User: The target is the thiosulfate sulfurtransferase GlpE from Peptostreptococcaceae: MLIMNVNILNSRKISEMVKNNEFKLIIDLREEELYLVGHLPEAVNIPTGEINDNLEHIRSITNEGILLYCANGNQSVTVGKVLLLDGFNNIYSLANGIKNYKYELYK

The starting nanobody, numbered sequentially along the chain, is: QLQLVESGGGLVQAGGSLRLSCTASGSSRYMGWFRQGPGKEREFVASINVYSGRTYYVDSVKGRFTISRDNAKNTLYLQMNSLKSEDTAVYYCAATSSAYIFGYDHWGKGTRVTVSS

Predicted starting complex, target first:
Amino acid sequence: MLIMNVNILNSRKISEMVKNNEFKLIIDLREEELYLVGHLPEAVNIPTGEINDNLEHIRSITNEGILLYCANGNQSVTVGKVLLLDGFNNIYSLANGIKNYKYELYK
Amino acid sequence: QLQLVESGGGLVQAGGSLRLSCTASGSSRYMGWFRQGPGKEREFVASINVYSGRTYYVDSVKGRFTISRDNAKNTLYLQMNSLKSEDTAVYYCAATSSAYIFGYDHWGKGTRVTVSS
Repeated sequence: MLIMNVNILNSRKISEMVKNNEFKLIIDLREEELYLVGHLPEAVNIPTGEINDNLEHIRSITNEGILLYCANGNQSVTVGKVLLLDGFNNIYSLANGIKNYKYELYK
Repeated sequence: QLQLVESGGGLVQAGGSLRLSCTASGSSRYMGWFRQGPGKEREFVASINVYSGRTYYVDSVKGRFTISRDNAKNTLYLQMNSLKSEDTAVYYCAATSSAYIFGYDHWGKGTRVTVSS
């Protein structure tokens, strides 16, 4: 029985891990309109309000190696803690959110 | 209105293969397959991003099932190999009109797959 924390990583480390395909799933927690303007490479959109109703659907894809991000980094940490309490592992969050992401975004 | 028509279901022996098809009448961002076994809730099987081609699979089918799409025919496929009795289900084609990966708002009627021993 171990205490598990969300791994909060900065923009540079996240960009390196994205390039190396180290995440099994990357979730953009923002609303669709912001996602369509620009998102991290390979990210899928699951707005924060849809997470709790879809925990088993997310688990059917993976229960570990998930990067979460939002606009400023607060909601992604909160959602990450929910996932950890629900039995997920190796959860990551982008420090300061996508507003502070200095690397290539996709549309 | 986007319409989805599945075909290819049937009876197959365990260890066998089957290919499901789904013809779509319009555009979508994600297309996918869901299934519902007897007495169970509908579950995600596989999906594909129509534009990037990236695919997603539930763990229980990885290495056995392959989702693909023929853009010219606007047709989604599910190649199912090494079938097991637990794969017995009604398989549904589904599509999203939004970027939300789980926002499936268009559904086919389903095609039945029965895997016998």

All structures and outcomes here are a model's predictions, plausible but untested by experiment.

Is the nanobody a worse binder after Y30I+R54N+I101M? Its Y30 grazes target Y35 and V44, R54 forms a salt bridge with target E42, and I101 packs against target V44 and I46.

Expert: Yes, it is predicted to bind worse, so the starting design remains the template. The mutant has no reliable pose. Losing the charge pair may contribute, but the three effects cannot be separated.

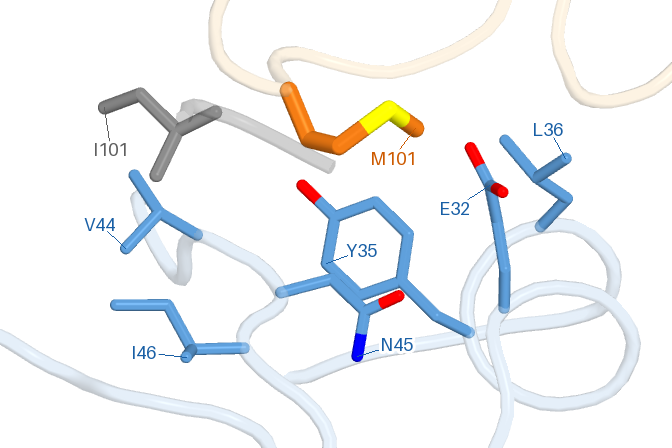
I101M near target V44, N45 and I46, with the old side chain gray, the new one orange and target residues blue. These views use one predicted model apiece and draw its polar contacts as dashes; some don't hold up in repeat predictions, and the text doesn't count them.

User: Y56W+F102L: good idea or bad idea for binding? Y56 rests on target L25 and V44, and F102 sits among target I46, N54, H57, I58 and I61.

Expert: Bad idea; predicted binding drops, and the placement becomes uncertain. Leucine may underfill the largely helical patch around binder F102, though the bulkier tryptophan could also matter.

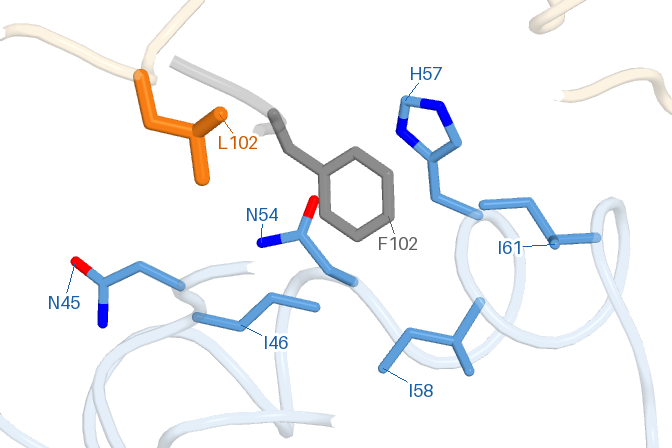
F102L overlaid on the template's pose, near target I46, H57 and I61.

User: Determine whether binding rises after F102N alone, which replaces that same ring.

Expert: No, it is predicted to fall, with no dependable complex. A small polar amide is probably a poor substitute for a phenyl ring against the target's isoleucines.

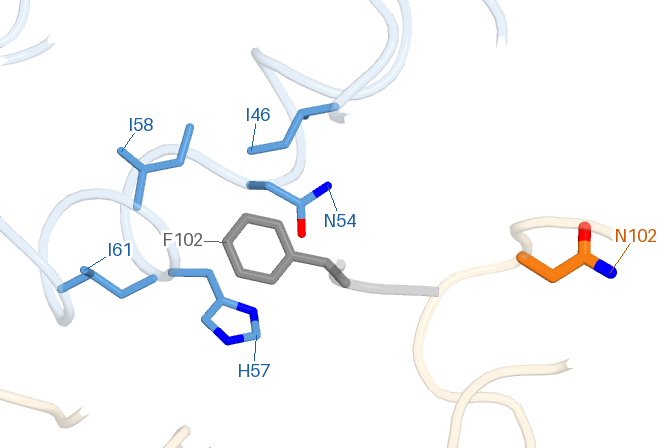
F102N overlaid on the template's pose, near target I46, I58 and I61.

User: Is binding worse after R54H+Y100W+F102I? Besides the salt bridge and phenyl ring, this changes Y100, which lies on target I46, P47 and E50 and hydrogen-bonds to target N54.

Expert: Yes, modelled binding is worse, and no clear pose emerges. Histidine is mostly uncharged, tryptophan lacks the hydroxyl and isoleucine has no ring, so several interactions may suffer together.

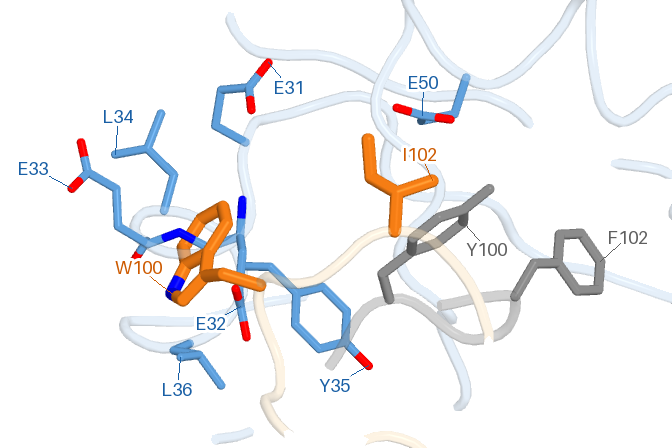
Y100W+F102I overlaid on the template's pose, with target E32, Y35 and E50.

User: Is R29I+S97N+G103S a good idea? R29 only brushes target L36, while S97 and G103 make no lasting contact.

Expert: Bad idea; expected binding drops. The mutant cannot be placed reliably, and the sparse original contacts do not explain why. A change in loop shape is possible, since glycine allows backbone angles that serine disfavors.

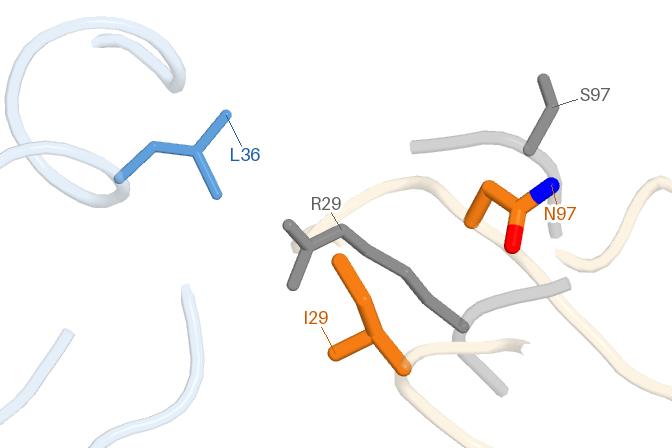
R29I+S97N with target L36.

User: Does binding rise after I101R? Besides touching target V44 and I46, I101 makes a backbone-to-backbone hydrogen bond with target N45.

Expert: No, computed binding falls, and the pose is unresolved. Arginine could in principle keep the backbone bond, but its charge probably suits this hydrophobic stretch of strand poorly.

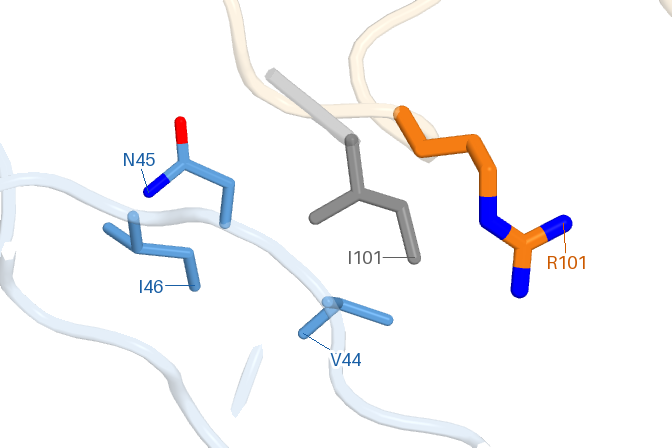
I101R beside target V44, N45 and I46.

User: Is the binder worse with Y30I alone? The tyrosine only skims target Y35 and V44.

Expert: Yes, it is predicted to bind worse, without a trustworthy pose. Such light contacts hardly account for that; the ring may instead help support the binder's own loops.

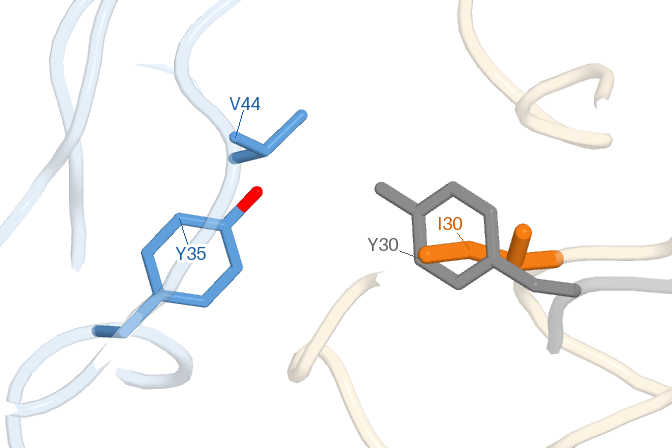
Y30I near target Y35 and V44.

User: R29S+R54Y+F102L: good or bad for binding? The old residues respectively graze target L36, pair with target E42 and nestle against the helix bearing target H57.

Expert: Bad; modelled binding drops, and no convincing arrangement appears. Losing the salt bridge and the phenyl ring could both hurt, though neither is isolated here.

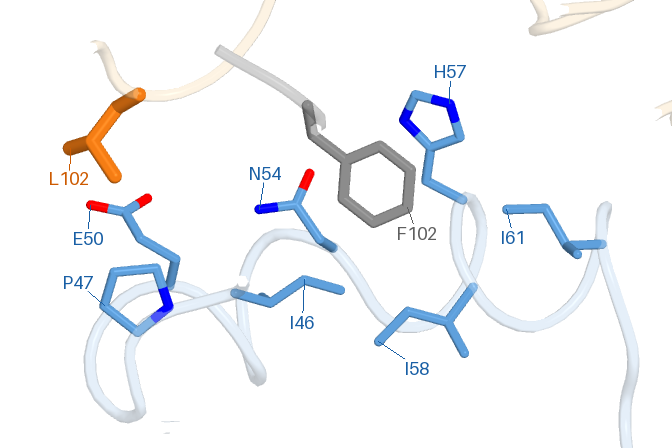
F102L overlaid on the template's pose, near target N54, H57 and I58.

User: Determine whether binding rises after Y100Q+I101N+F102V. Together, the old residues cover the target's V44 to I46 strand and the neighboring helix.

Expert: No, it falls in the prediction, leaving the new contacts uncertain. Removing two rings and making the middle residue polar likely strips this loop of much of its hydrophobic surface.

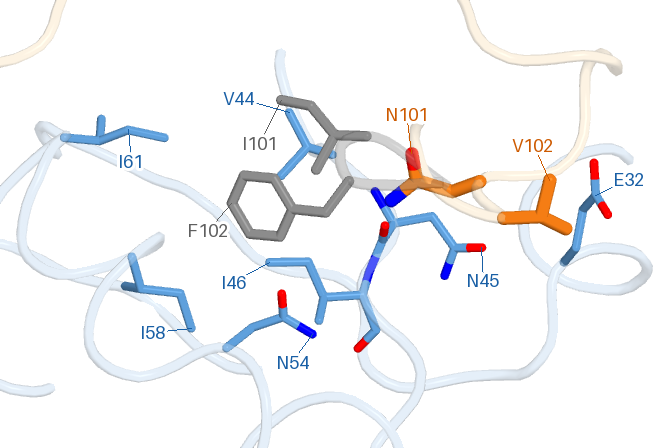
I101N+F102V overlaid on the template's pose, near target V44, I46 and I61.

User: Is Y30R+F102W worse than the template? Y30 lightly touches target Y35 and V44, and F102 lies against target I46 and the helix.

Expert: Yes, predicted binding is worse, with no settled pose. Tryptophan may be too large for the site, but replacing binder Y30 is already unfavorable with isoleucine, so either mutation could be responsible.

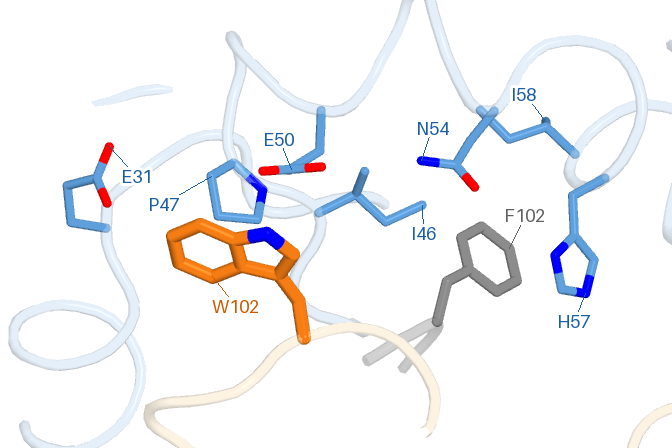
F102W overlaid on the template's pose, near target I46, N54 and H57.

User: Y51K: good idea or bad idea? Y51 has no consistent contact with the target.

Expert: Good idea; predicted affinity rises, and this mutant becomes the template. K51 hydrogen-bonds to the backbone of target K107, in a loop. Lysine's flexible chain probably brings its amino group to an acceptor that the stiffer tyrosine misses. Since the partner is backbone, the two lysines' like charges need not meet.

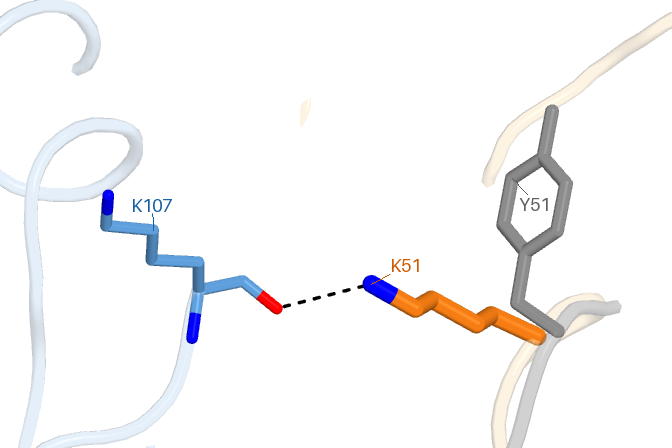
Y51K with target K107.

User: Determine whether binding rises after R29F+Y100R. In this template, R29 brushes target E32 and L36, while Y100 lies on target I46, P47 and E50 and hydrogen-bonds to target N54.

Expert: Yes, it is predicted to rise, and both mutations carry forward. F29 packs against target L36, while R100 stays on target P47 and forms a salt bridge with target E50. Each seems better matched to its neighbor, a nonpolar ring to leucine and a positive charge to glutamate, but their shares of the gain are unknown.

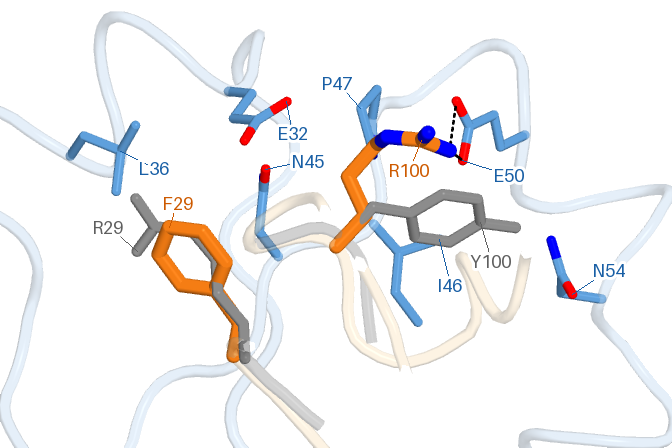
R29F+Y100R with target L36, P47 and E50.

User: Is the binder worse after R54Y+Y56A+I101L? R54 pairs with target E42, Y56 now leans on target I61, and I101 covers target V44 and I46.

Expert: Yes, it is predicted to bind far worse. Y54 makes no stable contact and A56 scarcely reaches target I61, whereas L101 keeps the packing and the backbone bond to target N45. Elsewhere, binder F29 and K51 lose their contacts, although binder F44 and R100 pick up target H57 and E32, respectively. The lost salt bridge and the shortened side chain at 56 look likelier causes than the leucine.

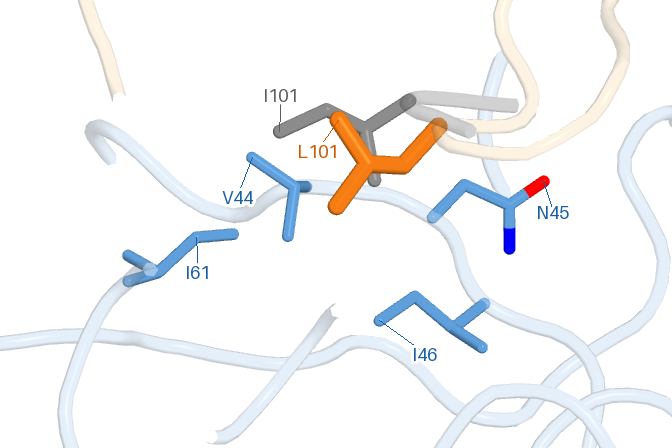
I101L near target V44, N45 and I46.

User: Y56W+R100K: good or bad for binding? Y56 touches target I61, and R100 rests on target P47 while pairing with target E50.

Expert: Neither, really. Predicted binding holds steady, and the template stays. W56 touches target V44 as well as I61, and K100 preserves the proline contact and the salt bridge. Lysine seems able to stand in for arginine, though opposing effects of the two mutations could cancel.

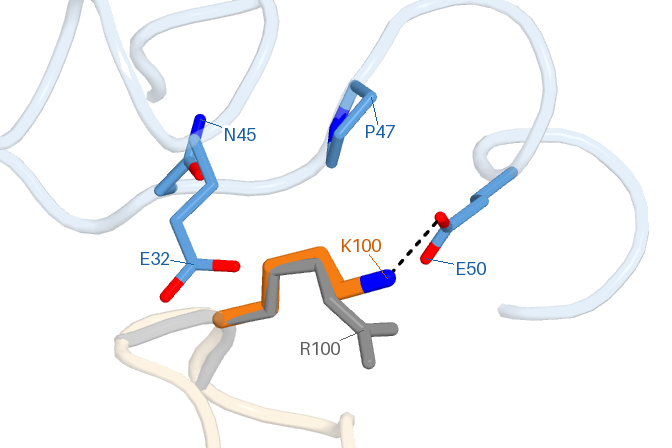
R100K near target E32, P47 and E50.

User: Does binding rise after R100V, replacing that same arginine beside target P47 and E50?

Expert: No, computed binding falls sharply, and the binder has no dependable placement. Valine is short and nonpolar, so it presumably offers neither the charge pairing of arginine and lysine nor the reach and hydrogen bond of the original tyrosine.

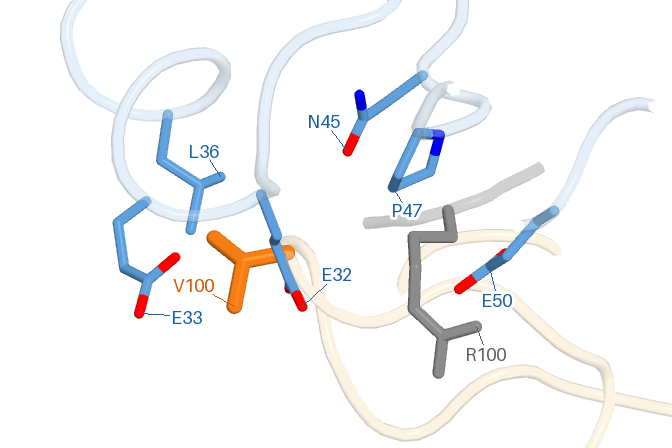
R100V overlaid on the template's pose, near target E32, P47 and E50.

User: Is S52N+S97T+I101F worse than the template? Neither serine keeps contact with the target, while I101 lies on target V44 and I46 and bonds to the backbone of target N45.

Expert: No, it is predicted to bind better and becomes the template. F101 keeps those contacts and also reaches target I61, which binder F102 gives up. Binder F44 gains target I61, binder Y56 gains target L25, and binder D59 makes a backbone hydrogen bond with target S60. The ring plausibly fills the space between strand and helix. N52 and T97 make no persistent contact, but they could help indirectly.

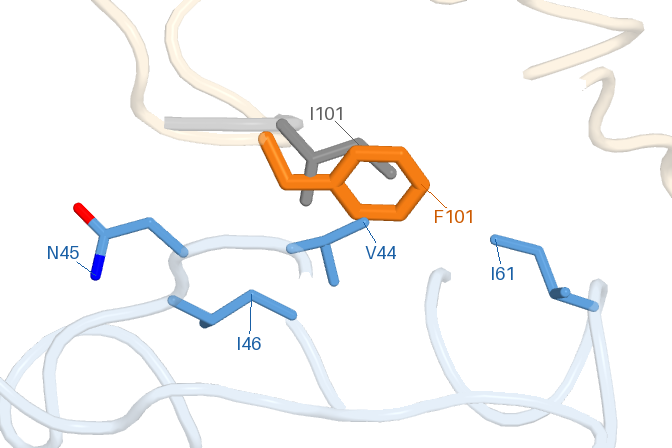
I101F among target V44, I46 and I61.

User: F29Y: good idea or bad idea? F29 sits against target L36.

Expert: Bad idea; expected binding drops steeply, with no credible pose left. The only addition is a hydroxyl, which may crowd the site or be buried without a hydrogen-bond partner. The leucine contact alone does not explain so large a loss.

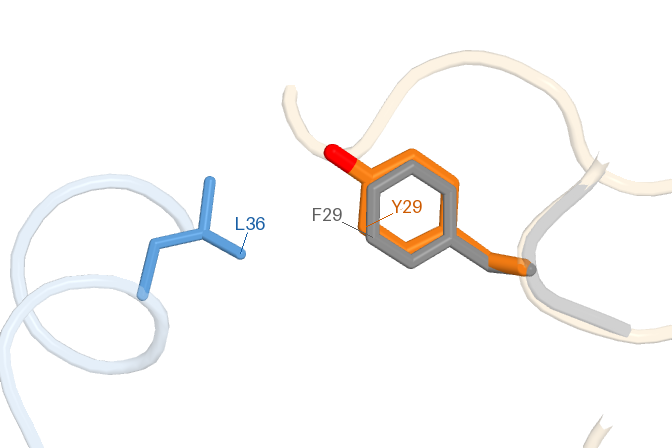
F29Y overlaid on the template's pose, beside target L36.

User: Determine whether binding rises after K51Y+R100Y. K51 bonds to the backbone of target K107, and R100 now forms salt bridges with both target E32 and E50.

Expert: No, it is predicted to fall a long way, and the complex becomes uncertain. Restoring both starting tyrosines removes two positive charges, probably sacrificing the lysine's hydrogen bond and the arginine's salt bridges together.

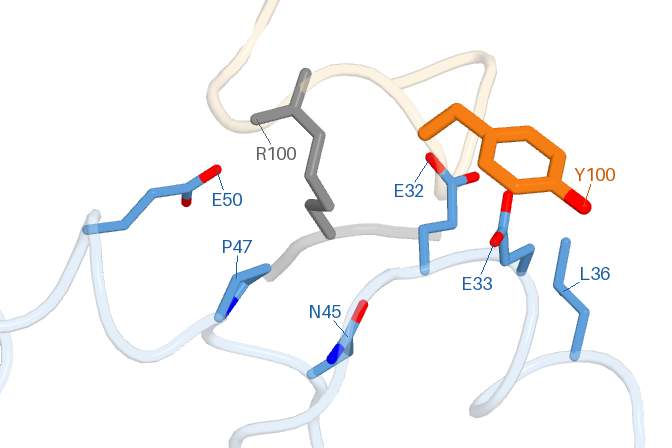
R100Y overlaid on the template's pose, near target E32, P47 and E50.

User: Is the binder worse after Y30W+A99M+F101V? Y30 skims target Y35 and V44. A99 fits against target E32, Y35 and L36, its backbone bonding to that glutamate, and F101 spans target V44, I46 and I61.

Expert: Yes, modelled binding is far worse, and the pose shifts. M99 lies on target E42 and V44 and takes over the backbone bond to target N45, while V101 loses steady contact. W30 settles on target L25, V44 and I61. Binder K51 trades its bond to target K107 for contact with target E42, against which binder R54 no longer packs. Methionine may be too long for alanine's niche and valine too small to anchor the loop, though the tryptophan could also drive the shift.

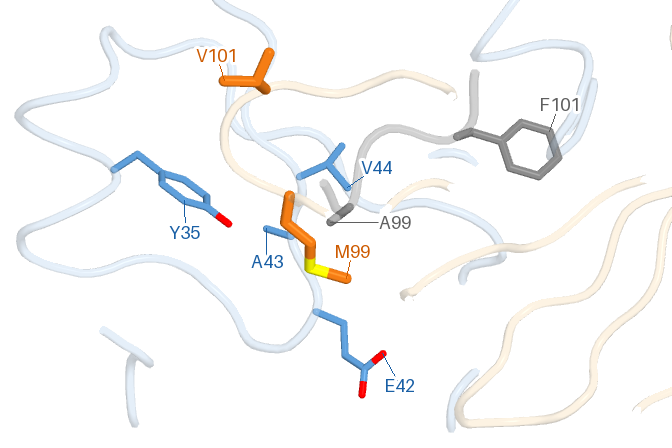
A99M+F101V with the template overlaid on the new pose, near target Y35, E42 and V44.

User: Which design comes out best, and what does this target want?

Expert: The best carries R29F+Y51K+S52N+S97T+Y100R+I101F. It has a confidently modelled interface and is predicted to bind far better than the start: QLQLVESGGGLVQAGGSLRLSCTASGSSFYMGWFRQGPGKEREFVASINVKNGRTYYVDSVKGRFTISRDNAKNTLYLQMNSLKSEDTAVYYCAATTSARFFGYDHWGKGTRVTVSS

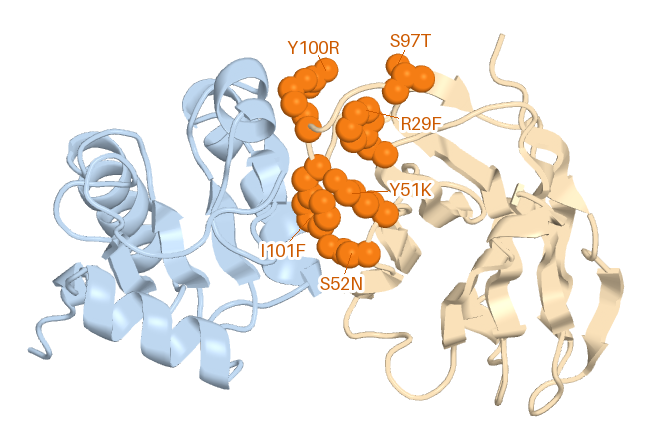
The whole final complex, with the target pale blue, the binder pale orange and side chains that differ from the start as orange spheres.

The predictions favor an interface centered on binder positions 99 to 102. A small alanine at 99 fits against target Y35 and L36, and a long, positive side chain at 100 reaches target E32 and E50. Phenylalanines at 101 and 102 cover the hydrophobic surface between strand and helix, with the backbone of 101 bonded to target N45.

Around that core, they favor phenylalanine at 29 for target L36, lysine at 51 for the backbone of target K107, arginine at 54 for target E42 and the backbone of target K24, and an aromatic ring at 56 for target L25, V44 and I61. Binder F44, V58, D59 and K62 complete the edge around target S60 and I61.

They disfavor isoleucine at 30, tyrosine in place of F29, valine at 100, arginine at 101 and asparagine at 102. Every mutant replacing binder R54, A99 or F102 also has weaker predicted binding, though most of that evidence comes from combined mutations.